# Substitutions in a minibinder against a carbamoyl phosphate synthase domain

The target is the MGS-like domain of the carbamoyl phosphate synthase large chain from Methanosarcina barkeri.

Target sequence: NVLPLTGKVFLSIRNADKTELVDVAKKLQAAGLELMGTEGTVNYLAQHGVFMDVVKKVHDGSPNVIDMMRRDEVNLIINTPTSKQSRRDGSRIRRAAVDFKVPYITTMQAAIAAAAAIETMKKGEELTIKSINEYHKEMEEE

Starting binder sequence: DEERILRSGLRQLKRNPLFERHMARGRRIVSARVTPNPDEPGTYGLRVDFDDGLSLILIFRPDPDQ

Every structure here is a computed model, and every binding outcome is predicted from such models rather than measured.

## Loop, strand and helix positions on the binder

In which direction does N37S move binding?

Prediction: Downward. Serine shortens a polar side chain in a binder loop. Neither the starting design nor this mutant docks reliably, so contacts cannot explain the drop.

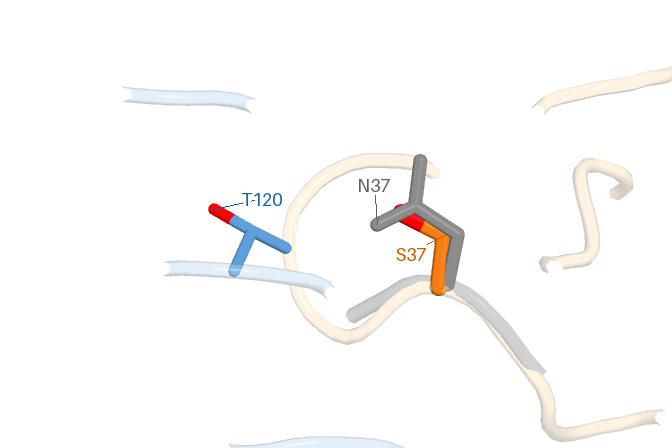
N37S near target T120, with the old binder laid onto the new pose, the old side chain gray, the new one orange and the target blue. Only one of the repeated predictions is pictured each time, with dashes for its possible hydrogen bonds; the discussion ignores those that don't recur across predictions.

Is binding lost with G53I?

Prediction: Yes, binding declines. A bulky, branched residue replaces glycine in the binder's third strand. The placement on the target is still uncertain, leaving the cause open.

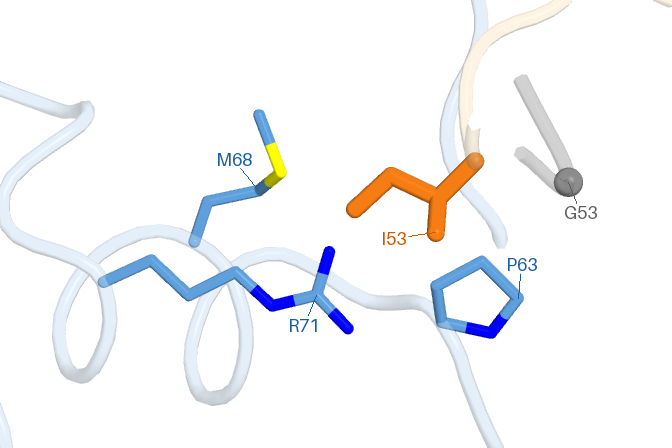
G53I with target P63, M68 and R71.

Would R21L hurt how the binder sticks to the target?

Prediction: Yes, it is expected to hurt. The binder's second helix trades a positive charge for a hydrophobic side chain, again with no dependable pose to interpret. The starting design remains the incumbent, the best so far.

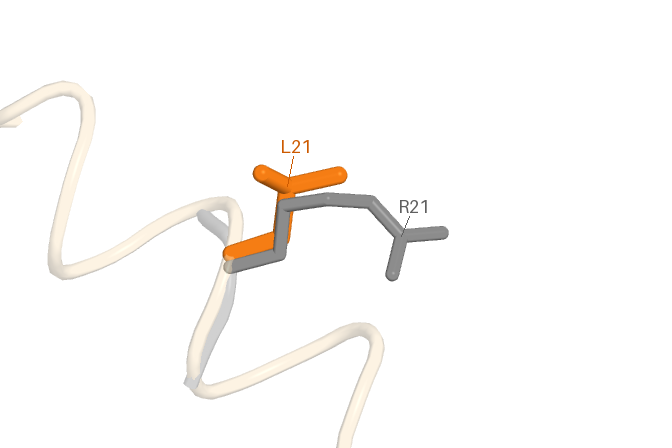
R21L, with the old binder laid onto the new pose and no target residue near enough to draw.

## The binder's loops and second helix

Can I order N16E without worrying about losing binding?

Prediction: Yes, binding should improve greatly. The binder now takes up a well-defined pose, with its loop residue E16 resting against target F51. Glutamate has one more methylene than asparagine, which may let it reach the aromatic ring while keeping its charged tip in water. This mutant becomes the incumbent.

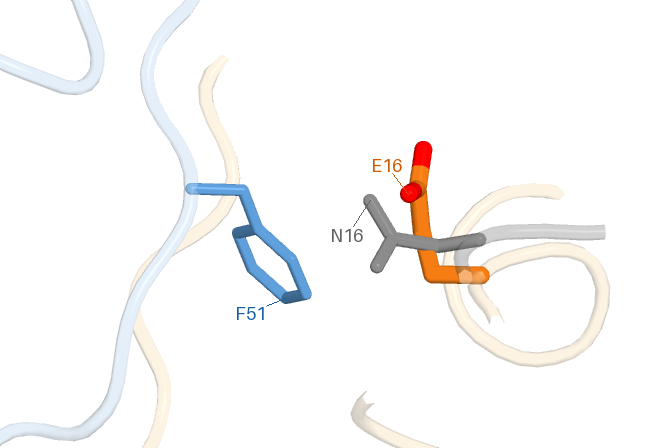
N16E with target F51.

How would you describe the impact of D39K on binding?

Prediction: Positive, most likely. Aspartate and lysine in this binder loop both lie against target Q47, so the contacts alone do not explain the gain. Lysine's longer, flexible chain may fit there better, or its charge may help. D39K is carried forward with N16E.

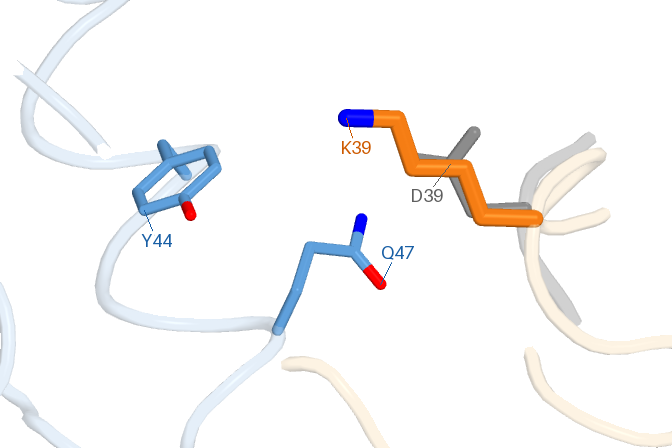
D39K with target Y44 and Q47.

Does R21N make the binder bind the target better?

Prediction: No, it binds worse. In the incumbent, R21 on the second helix forms a salt bridge with target E34. Asparagine is shorter and neutral, and it keeps no consistent contact with the target. The missing charge pair probably accounts for the decline, and R21 stays.

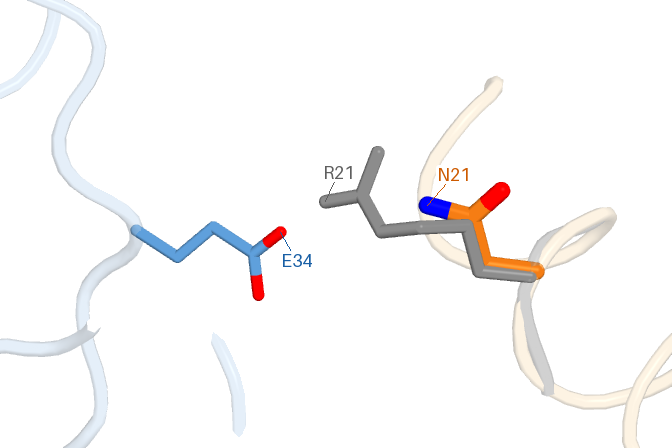
R21N with target E34.

## The binder's third strand and the loop at position 39

Which way does binding go with I57R?

Prediction: Sharply downward. Binder I57 sits against target V54, a pairing of two hydrophobic side chains. With arginine, the model no longer places the binder reliably. A long, charged residue seems a poor match for this nonpolar spot.

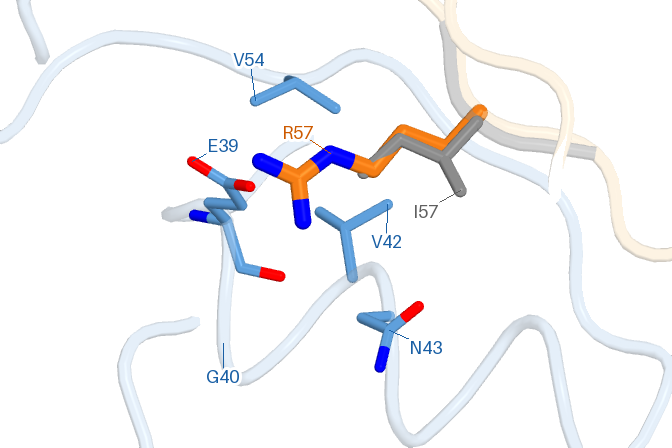
I57R laid onto the earlier pose, with target E39, G40, V42, N43 and V54.

Is binding lost with G53I when it is made on the current incumbent?

Prediction: Yes, binding declines steeply. Binder G53 only grazes target K56 and P63, whereas isoleucine presses against target P63, M68 and R71. Salt bridges also appear from binder R25 to target E34 and from binder D52 to target R71.

However, binder R27 comes near the like charge of target R71, and binder S55 stops packing against target V54. Repulsion and a disturbed strand may outweigh the added contacts, so glycine stays.

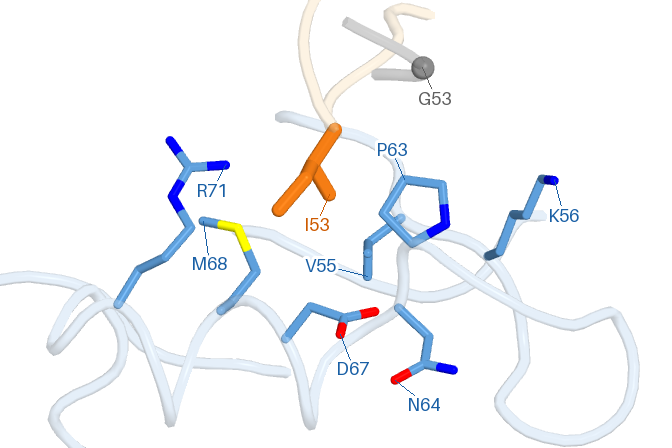
G53I with target residues including K56, P63, M68 and R71.

Would K39A hurt the binder's hold on the target?

Prediction: Yes, it is expected to hurt badly. Binder K39 leans on target Q47, and trimming it to alanine leaves no trustworthy pose. Since aspartate and lysine both support docking despite opposite charges, the position appears to need more length or polarity than a methyl group offers.

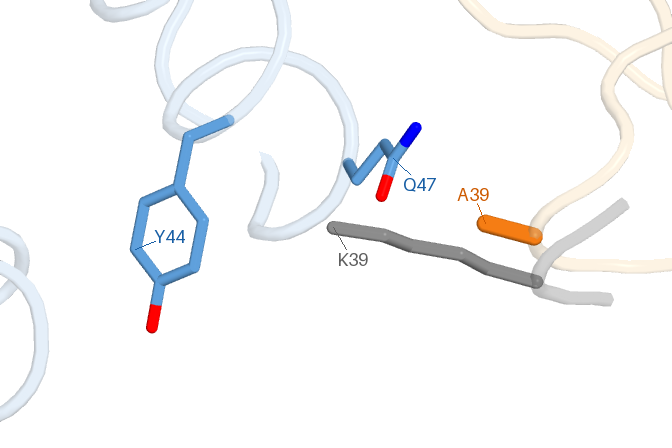
K39A with target Y44 and Q47.

Can I order I57F without risking weaker binding?

Prediction: No, binding likely drops a long way. Instead of touching target V54 as isoleucine does, binder F57 lies among target L3, L5, A117, I118 and M121, with a backbone-to-backbone hydrogen bond to L3. These contacts belong to a different pose. The ring may be too large for the original site, and the incumbent keeps I57.

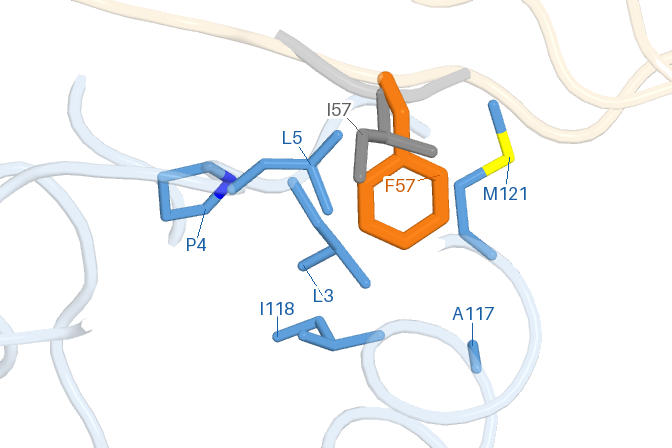
I57F with target L3, P4, L5, A117, I118 and M121, the old binder laid onto the new pose.

What impact does L56Q have on binding?

Prediction: Strongly negative, most likely. Binder L56 packs against target F51 and D53, while glutamine only brushes target M52. Binder L13 also loses target F51, and binder L18 loses target D53. Target E34 gains packing from binder R21 and a salt bridge from binder R25, apparently too little to repay the losses around F51.

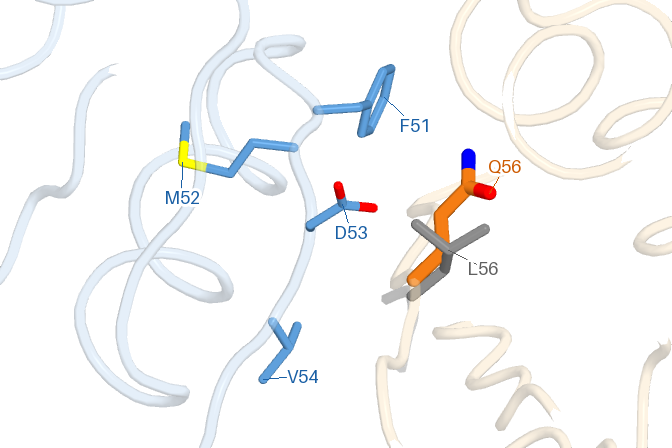
L56Q with target F51, M52, D53 and V54.

Does L58H improve binding?

Prediction: No, the mutant binds far worse. Binder L58 is another residue that rests on target F51, and with histidine the docking becomes uncertain. A polar, rigid imidazole probably cannot replace leucine's hydrophobic fit against the ring.

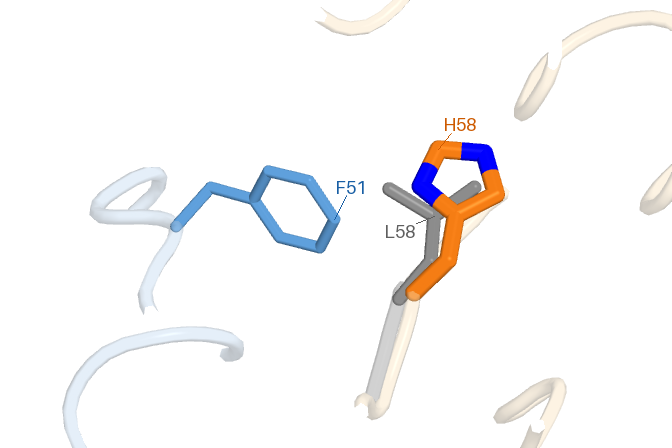
L58H laid onto the earlier pose, with target F51.

In which direction, if any, does S55A shift binding?

Prediction: There is no clear shift. Serine and alanine at binder position 55 both touch target V54 and form a main-chain hydrogen bond with its backbone. That bond needs no side-chain hydroxyl, which likely explains the tolerance. The incumbent keeps S55.

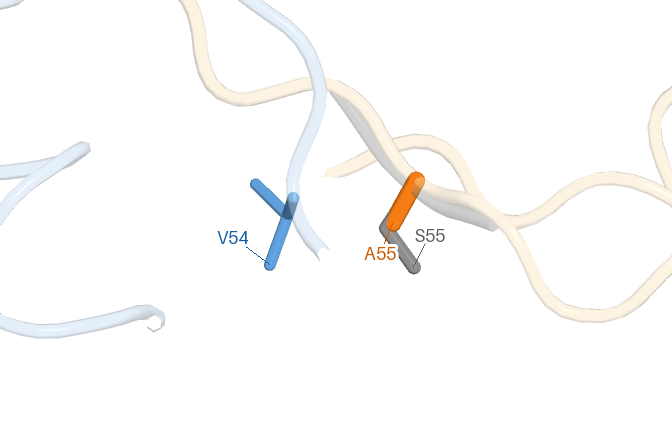
S55A with target V54.

## Around target F51

Is binding lost with E16D?

Prediction: Yes, binding falls heavily. Aspartate keeps the charge of binder E16 but is one methylene shorter. Where glutamate meets target F51, this mutant has no settled pose, suggesting that negative charge alone is not enough.

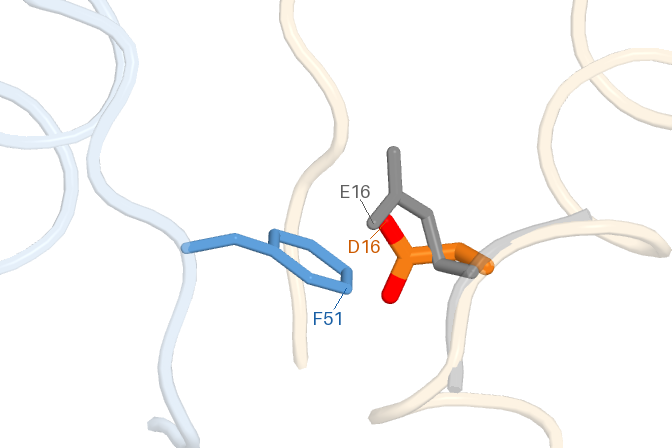
E16D laid onto the earlier pose, with target F51.

Would E16V hurt how the binder sticks?

Prediction: Yes, it is expected to hurt a great deal. Valine is hydrophobic, yet it does not reproduce glutamate's dependable docking against target F51. Asparagine, aspartate and valine are all shorter than glutamate, so insufficient reach from this binder loop could explain all three.

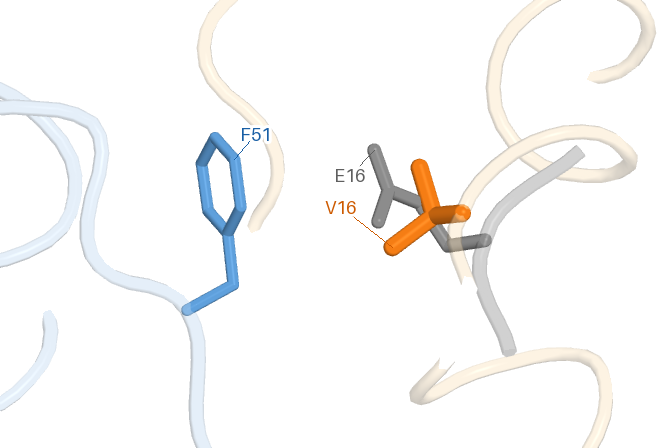
E16V with target F51.

Can I order L56N without worrying about losing binding?

Prediction: Yes, binding should improve greatly. Like leucine, binder N56 lies against target F51, but it also hydrogen bonds to target D53 and to the backbone of target M52. Binder F19 joins the packing on F51, binder R27 forms a salt bridge with D53, and binder L18 shifts from target D53 to target E34.

Asparagine branches at the same point as leucine, so it may fill a similar space while satisfying nearby polar groups. Glutamine's extra methylene presumably puts the same amide out of position. L56N joins the incumbent.

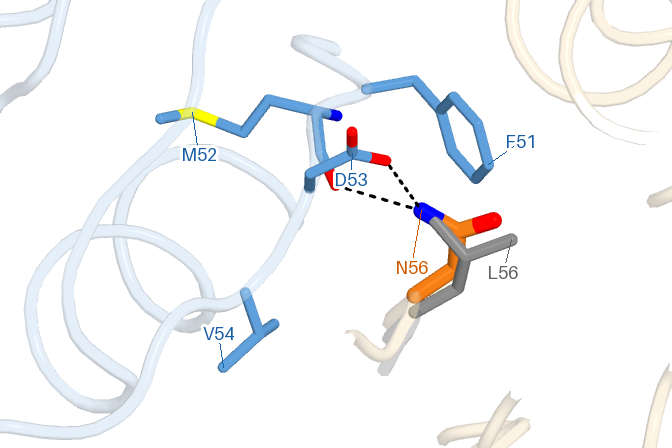
L56N with target F51, M52, D53 and V54.

## The whole interface

The best design overall is N16E+D39K+L56N. It has a confidently modelled interface and is predicted to bind far better than the start.

Final binder sequence: DEERILRSGLRQLKREPLFERHMARGRRIVSARVTPNPKEPGTYGLRVDFDDGLSNILIFRPDPDQ

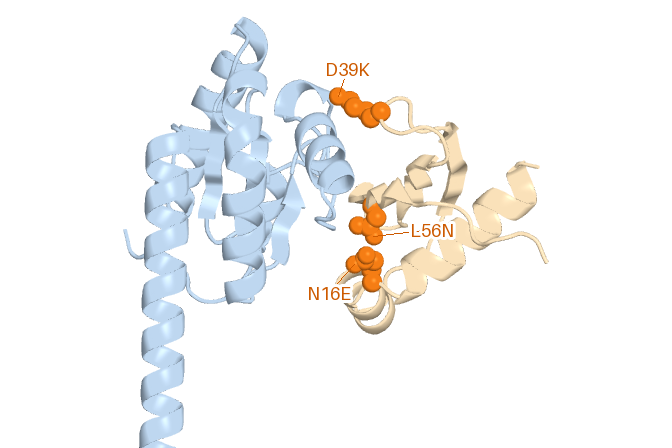
The final complex, with the target pale blue, the binder pale orange and the side chains of N16E+D39K+L56N as orange spheres.

What does this target want from a binder?

The predictions favor surrounding target F51 with binder L13, E16, L18, F19, N56 and L58. Among the residues tried, position 16 does best with glutamate's reach, position 58 with hydrophobic leucine, and position 56 with a short amide that can both pack and hydrogen bond.

They also favor laying the binder's third strand along the target loop that holds V54. Binder position 55 supplies a backbone hydrogen bond and accepts serine or alanine. Position 57 suits an aliphatic side chain, with isoleucine meeting target V42, N43 and V54, and position 53 does better as glycine than as isoleucine.

Around this core, the models prefer binder R21 paired with target E34 and binder K39 against target Q47, which also hydrogen bonds to binder N37. Binder H22 and R27 engage target D53, and binder R47 pairs with target E39, though no mutant tests these three.

The predictions argue against shortening binder E16, R21 or K39, placing arginine or phenylalanine at 57, and using glutamine at 56 or histidine at 58. They also disfavor new contacts that come at the expense of packing against target F51 or V54.